Changing a nanobody against a Bacillota RNA-binding protein

The target is an RNA-binding protein from Bacillota, or possibly one domain of it: MCLSTVYKNKLTPETIVMKNVMRIECKDGMVILTDLMERQVAIEGTLEMANLVDGVAVIKEAAA

The starting nanobody, numbered sequentially along its chain, is: QVQLVESGGGLVQAGGSLRLSCAASGRTDSVDTMGWFRQAPGKEREFVAAIKLAGGVTYYADSVKGRFTISRDNAKNTVYLQMNSLKPEDTAVYYCAASLRSYLTTDSEQYAYWGQGTQVTVSS

A model of the two together, with the target as the first chain:
């Protein structure tokens, strides 16, 4: 099982949005993250990058 | 330092509708998202819906999608939950919650402020 830590905008400890993410869904300008406990985060934005080896992804948030 | 007050709960027949309101007061300028959770007797508190106050982006639990609508009136610092096509399984105490996070989340631990709850009872 491959799990990711997902960050918002920048790759720093302060920008972590969710750990242990097992699913990333991108649709209609939204990114939906789901972790092992089926908890979810929804962010208006796009998936900027994902490093599957390191288990890291970055979401670029849409401007407010 | 943010107070949330729910209203609009009550007893309703299955298939009916209710509109819940949650008025926020205090230092509300830092609140980025608001949402609704519910807790039925003997069950864990579950996510219902959330809204980002800037822009109005929403997210819903699958069990209420298409039946419930969350909305906000930023001028009144108030969010609403329009509940249509109510079912007995919607019976619960509904809690308003507010978060300083700029993302929508189903994780109750990310919400810093909570109302005291309003009872919704749906009879068959």
């Amino acid at each position: 099982m491959c799990l990711s830590t997902v960050y918002k905008n920048k790759l720093t400890p302060e920008t972590i949005v969710m750990k242990n993410v097992m699913r990333i869904e991108c649709k209609d300008g939204m990114v939906i993250l789901t972790d092992l406990m089926e908890r979810q985060v929804a962010i208006e934005g796009t998936l900027e990058m994902a490093n599957l080896v390191d288990g890291v992804a970055v979401i670029k948030e849409a401007a407010a | 330092q943010v107070q949330l007050v729910e209203s609009g709960g009550g007893l309703v027949q299955a298939g009916g509708s209710l509109r819940l309101s949650c008025a926020a007061s205090g230092r509300t300028d830092s609140v980025d998202t608001m949402g609704w959770f519910r807790q039925a007797p003997g069950k864990e508190r579950e996510f219902v819906a959330a809204i980002k106050l800037a822009g109005g982006v929403t997210y819903y639990a699958d069990s209420v999608k298409g039946r419930f609508t969350i909305s906000r009136d930023n001028a009144k610092n108030t969010v609403y939950l329009q509940m249509n096509s109510l079912k007995p399984e919607d019976t619960a105490v509904y809690y308003c919650a507010a978060s300083l996070r700029s993302y929508l989340t189903t994780d109750s631990e990310q919400y810093a402020y909570w109302g005291q709850g309003t009872q919704v009872t749906v009879s068959s």

All structures and binding outcomes here are computed predictions, and none is a laboratory measurement.

Once G55R and L104F are made, the binder is predicted to grip the target about as tightly as the starting design, which remains the parent sequence. In CDR2, Gly55 has no stable contact, whereas Arg55 forms a salt bridge with target Glu44. In CDR3, Phe104 keeps leucine's backbone hydrogen bond to target Ala42 and rests against target Met30 and Ala42. Losses elsewhere, including the salt bridge from binder Lys52 to target Glu61, may cancel these gains.

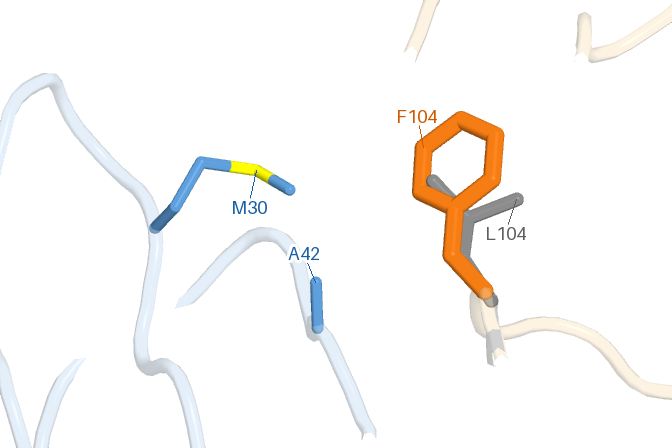
L104F beside target Met30 and Ala42, with the old side chain gray, the new one orange and target residues blue. Each close-up shows one of several predicted models, with close polar atoms joined by dashes; only those that persist from model to model count as bonds in the text.

Swapped into the parent sequence, K52R and V57A leave predicted binding about the same and are not kept. Arg52 reaches target Glu44 as well as Glu61, lysine's only partner. The smaller Ala57 still touches target Glu44 but gives up valine's contact with target Met30, so a gain in charge pairing may be offset by lost packing.

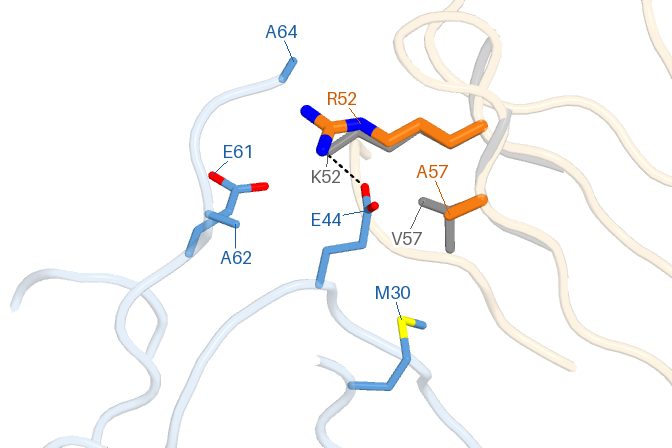
K52R and V57A with target Met30, Glu44, Glu61, Ala62 and Ala64.

In mutant V57N with L104N, predicted binding is greatly diminished. The binder cannot be placed reliably, so there are no new contacts to interpret. Both changes put a polar amide in place of a hydrophobic side chain, which may suit the surface around target Met30 and Ala42 poorly.

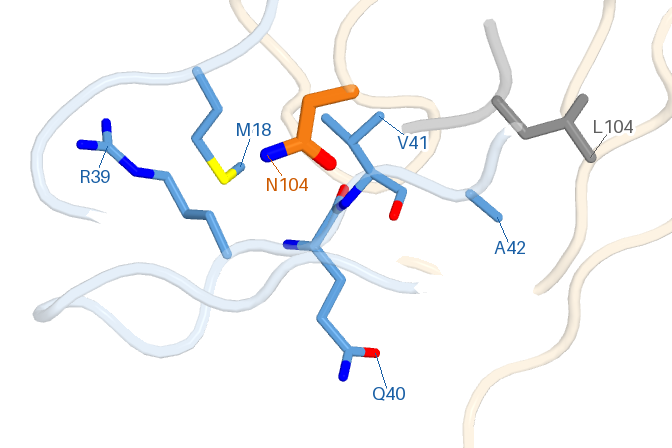
L104N overlaid on the parent's pose, with target Met18, Arg39, Gln40, Val41 and Ala42.

Once K52R and G55R are made, the binder is expected to grip far more tightly, and this mutant becomes the parent sequence. Where glycine offered no contact, Arg55 pairs with target Glu44, hydrogen bonds to the backbone of target Ala62 and lies against target Ala64. Arg52 keeps the salt bridge to target Glu61, although it sits near the like charge of target Lys8. Long, positive side chains plausibly suit this acidic patch. Each change appeared earlier with a different partner and no net gain, so neither earns the credit alone.

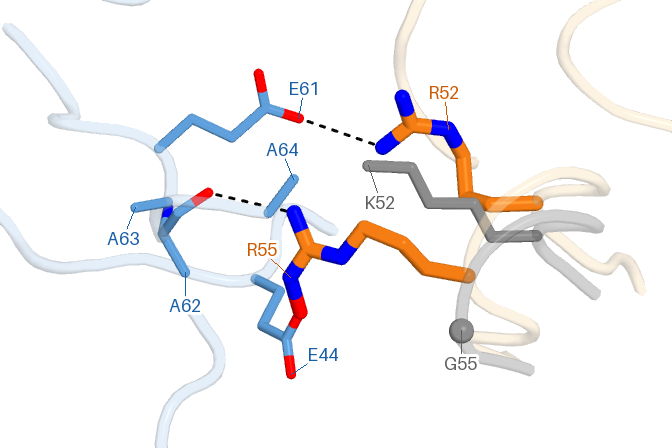
G55R and K52R with target Glu44, Glu61, Ala62, Ala63 and Ala64.

Introduced into this new parent, L104I and T105D severely impair modelled binding. Ile104 keeps the backbone bond to target Ala42 but loses the packing that leucine now has there. Asp105 trades threonine's hydrogen bond to the backbone of target Gln40 for a salt bridge with target Arg39 and contact with target Val41. Binder Arg52 also lets go of target Glu61. The new charge pair apparently cannot repay these losses.

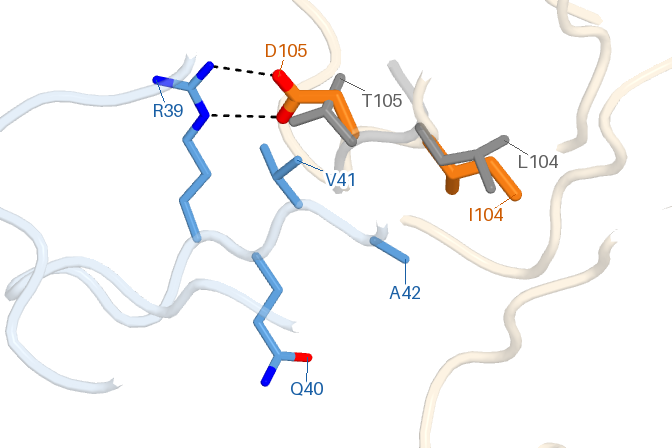
L104I and T105D with target Arg39, Gln40, Val41 and Ala42.

For mutant R55Y with D107N, computed binding is sharply diminished. Tyr55 still lies against target Ala64, but lacks arginine's salt bridge to target Glu44 and its hydrogen bond to the target backbone. Asn107 touches target Arg39 without aspartate's salt bridge, a role that binder Glu109 takes up. Both changes remove a complementary charge, which is a likely reason for the drop.

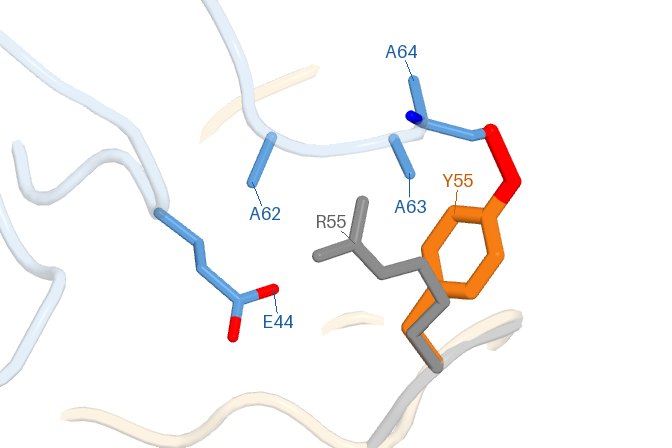
R55Y with target Glu44, Ala62, Ala63 and Ala64.

With S102G and T105E made, the binder is predicted to hold the target far more loosely than the parent sequence does. Gly102 loses serine's hydrogen bonds to target Lys8. Glu105 leans on target Val41 but no longer bonds to the backbone of target Gln40. The two small hydroxyl side chains seem to supply bonds that extra packing does not replace.

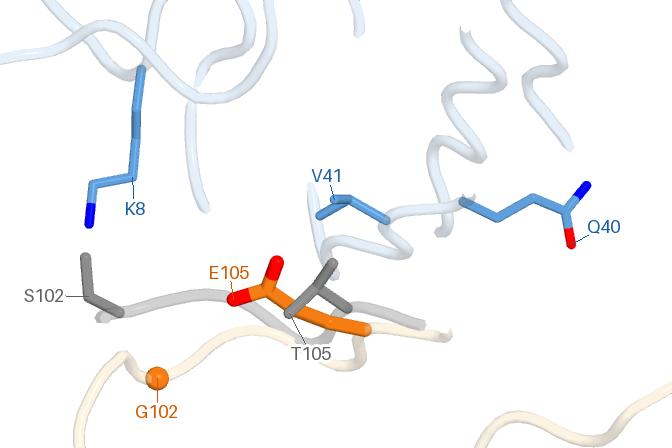
T105E and S102G with target Lys8, Gln40 and Val41.

Swapped into the parent sequence, Y59N and L104I strongly impair predicted binding. Tyr59 spreads across target Ile32, Gln40 and Ala42 and hydrogen bonds to that glutamine, while the shorter Asn59 reaches only the alanine. Ile104 again loses packing against target Ala42, and binder Arg52 shifts from target Glu61 to Glu44. Poorer coverage of the target's strands probably contributes.

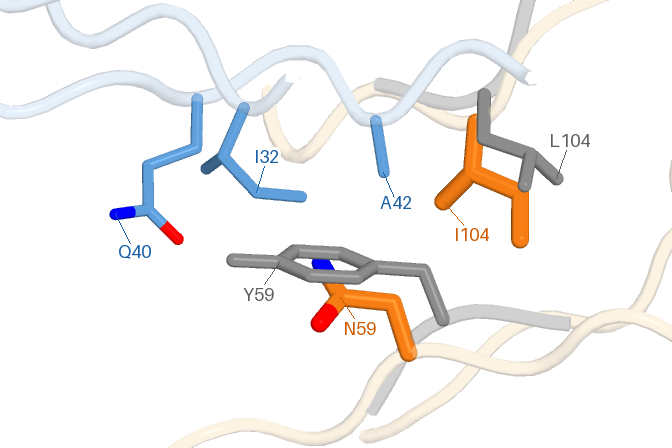
Y59N and L104I with target Ile32, Gln40 and Ala42.

In mutant R55T with Y59S, modelled binding is much diminished. Thr55 touches and hydrogen bonds to target Glu44, but has no charge to pair with it and falls short of target Ala62 and Ala64. Ser59 keeps none of tyrosine's contacts. Small polar residues appear to lack the reach these positions call for, though their costs cannot be separated here.

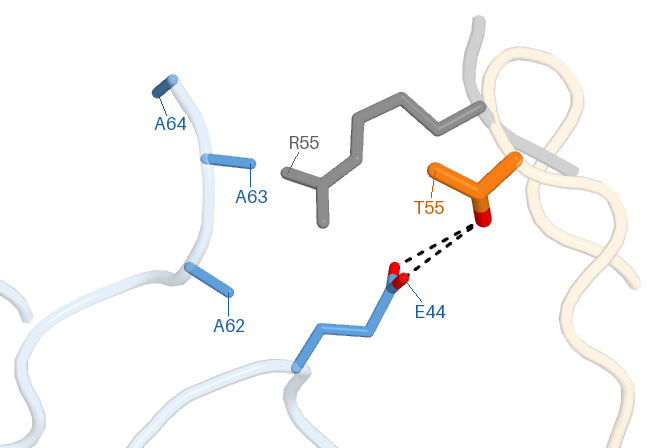
R55T with target Glu44, Ala62, Ala63 and Ala64.

Once D32K and V57A are made, the binder is expected to grip more tightly, and both changes join the two arginines in the parent sequence. Binder position 32, in CDR1, has no stable target contact before or after, and Ala57 touches target Met30 and Glu44 as valine did. Binder Arg52, however, now pairs with both target Glu44 and Glu61, bonds to the backbone of target Ala62 and escapes target Lys8, while binder Asp107 loses its salt bridge. Alanine may give Arg52 room, or Lys32 may improve the overall charge match. V57A brought no net gain alongside K52R earlier, so the cause stays open.

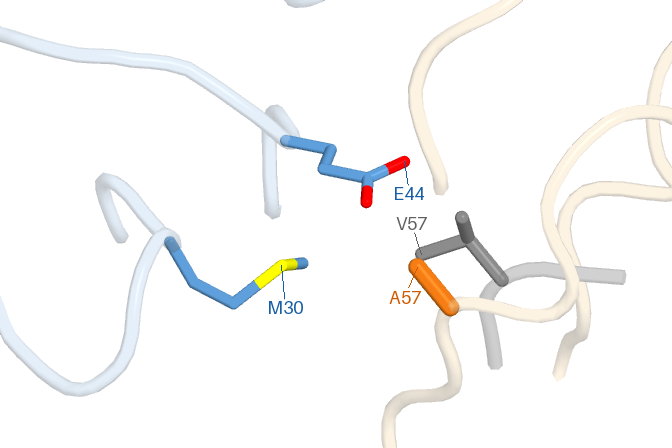
V57A with target Met30 and Glu44.

Placed in the updated parent, R55L and A57V greatly impair computed binding. The parent's Arg55 lies along target Glu44, Ala62 and Ala64, pairing with the glutamate and bonding to the backbone of target Ala63. Leu55 only grazes that glutamate. Val57 keeps alanine's partners, but binder Arg52 loses its bond to target Ala62. Removing the arginine looks like the main cost, although valine may contribute.

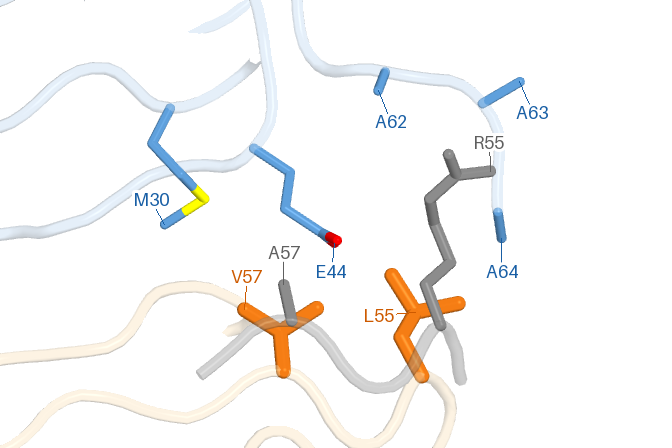
R55L and A57V with target Met30, Glu44, Ala62, Ala63 and Ala64.

For mutant S102D with T106N, predicted binding is heavily diminished. Ser102 hydrogen bonds to target Lys8 and Glu61 in this parent, and Asp102 holds neither, perhaps because the glutamate repels it. Asn106 keeps threonine's bonds to target Gln40, adds another and touches target Arg39, while binder Arg52 and Ala54 lose contacts near the target's C-terminus. A richer set of contacts at one position need not make a better design.

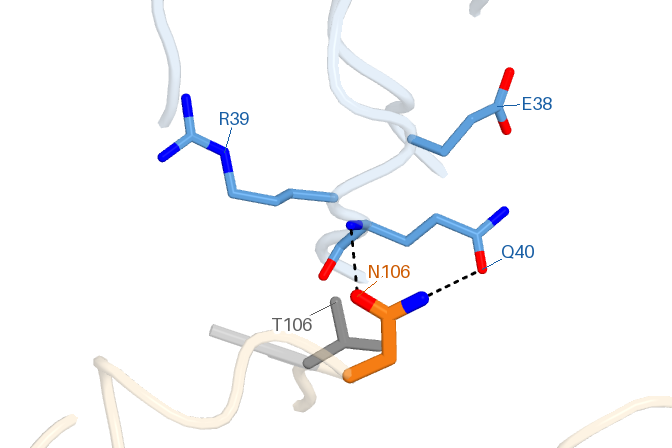
T106N with target Glu38, Arg39 and Gln40.

After A54S and R55G are made, the binder is predicted to grip more loosely than the parent sequence does. Ser54 touches target Ala64 just as alanine did, whereas Gly55 gives up everything arginine contributed. The missing side chain is the likelier cause, though the drop is smaller than in the earlier mutants that replaced Arg55.

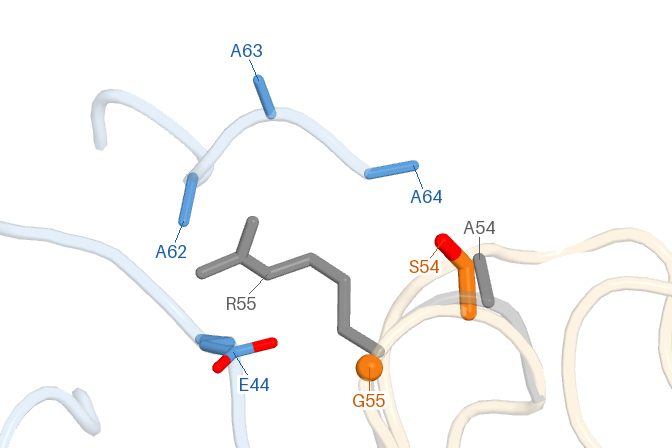
R55G and A54S with target Glu44, Ala62, Ala63 and Ala64.

Swapped into the parent sequence, A54F and L104Y severely impair modelled binding. Ala54 normally sits against target Ala64, and Leu104 pairs its backbone with target Ala42, but the mutant yields no trustworthy arrangement to compare. The rings may crowd the interface. Still, the mutant carrying Phe104 was tolerated, so bulk at 104 alone is a weak explanation.

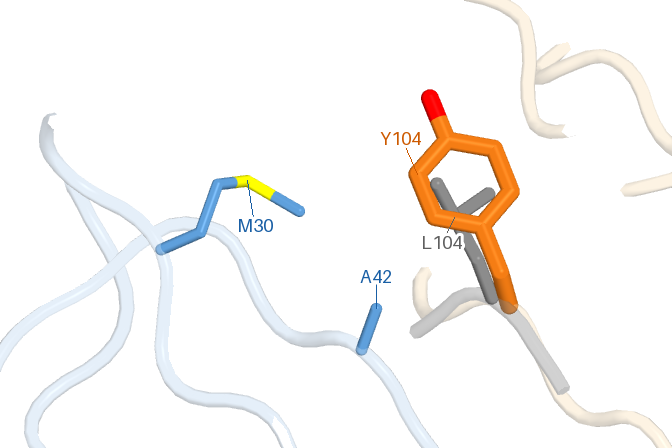
L104Y with target Met30 and Ala42.

In mutant A57R with D107Y, computed binding is diminished. Arg57 retains alanine's packing and adds a salt bridge to target Glu44 and a hydrogen bond to the backbone of target Asp28. Tyr107 rests on target Arg39 as aspartate did, while binder Tyr59 stops packing against target Gln40. These contacts do not readily explain the decline, though removing a negative charge beside target Arg39 may matter.

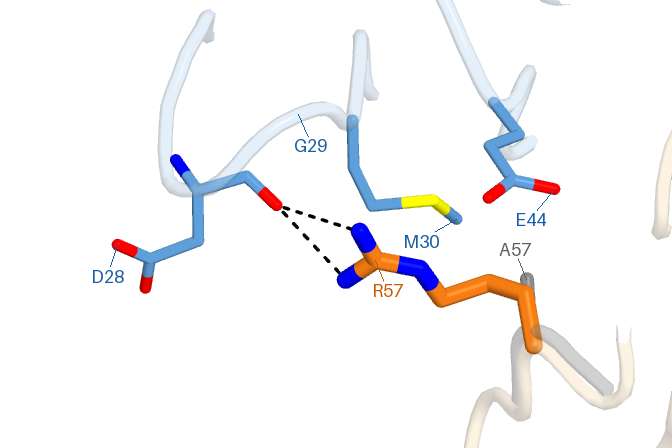
A57R with target Asp28, Gly29, Met30 and Glu44.

Once R52K and R55G restore the starting residues, the binder is expected to grip far more loosely. Lys52 pairs with target Glu44 but loses target Glu61 and Ala62, and Gly55 makes no lasting contact. Binder Ala54 and Ala57 also lose packing. This reversal mirrors the earlier gain and supports the value of the arginines as a pair.

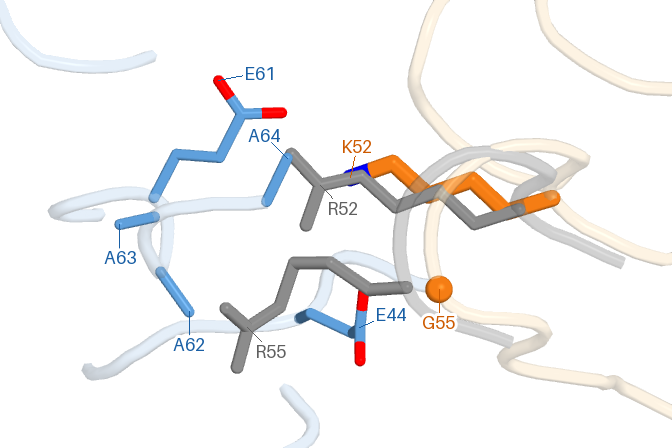
R52K and R55G with target Glu44, Glu61, Ala62, Ala63 and Ala64.

For mutant T33S with A112D, predicted binding is essentially preserved, and the parent sequence stays as it is. Neither position 33 in CDR1 nor position 112 in CDR3 steadily touches the target before or after, which probably explains the lack of effect.

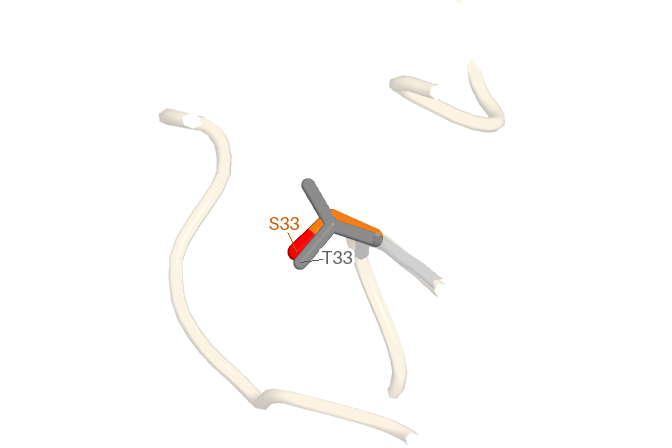
T33S, with no target residue close enough to be drawn.

The best design overall carries D32K, K52R, G55R and V57A, and is predicted to bind far better than the start, with a confidently modelled interface: QVQLVESGGGLVQAGGSLRLSCAASGRTDSVKTMGWFRQAPGKEREFVAAIRLARGATYYADSVKGRFTISRDNAKNTVYLQMNSLKPEDTAVYYCAASLRSYLTTDSEQYAYWGQGTQVTVSS

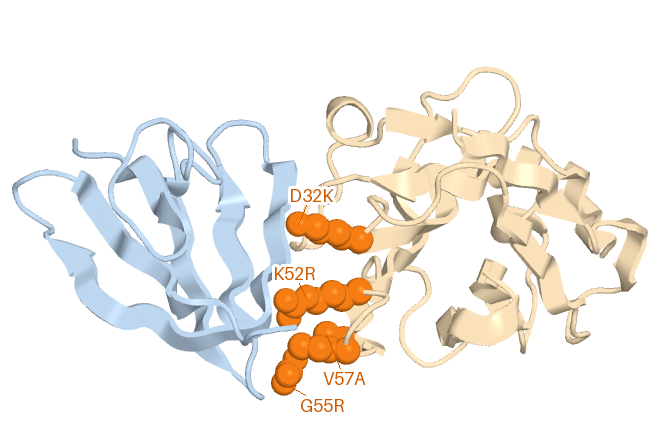
The whole final complex, with the target pale blue, the binder pale orange and side chains that differ from the start as orange spheres.

The predictions favor, most clearly, arginines at binder positions 52 and 55, whose charge and length suit target Glu44, Glu61 and the neighboring C-terminal backbone. The best design has small alanines beside them at 54 and 57, and Tyr59 covering target Ile32, Gln40 and Ala42. Lys32 comes with that design, but its own contribution is unresolved.

In CDR3, the predictions favor keeping the small hydroxyl of Ser102 near target Lys8 and Glu61, with Leu104, Thr105 and Thr106 bonding to the target's strand backbone at Gln40 and Ala42, and Asp107 beside target Arg39. Binder Tyr103 covers the hydrophobic target residues Val17, Val41 and Ile43, but was never varied. The changes to avoid are removing Arg55, shrinking Tyr59, placing glycine or aspartate at 102, isoleucine at 104 or an acid at 105, and combining asparagines at 57 and 104 or aromatic rings at 54 and 104. Because every mutant carries two changes, each single-position preference remains an inference.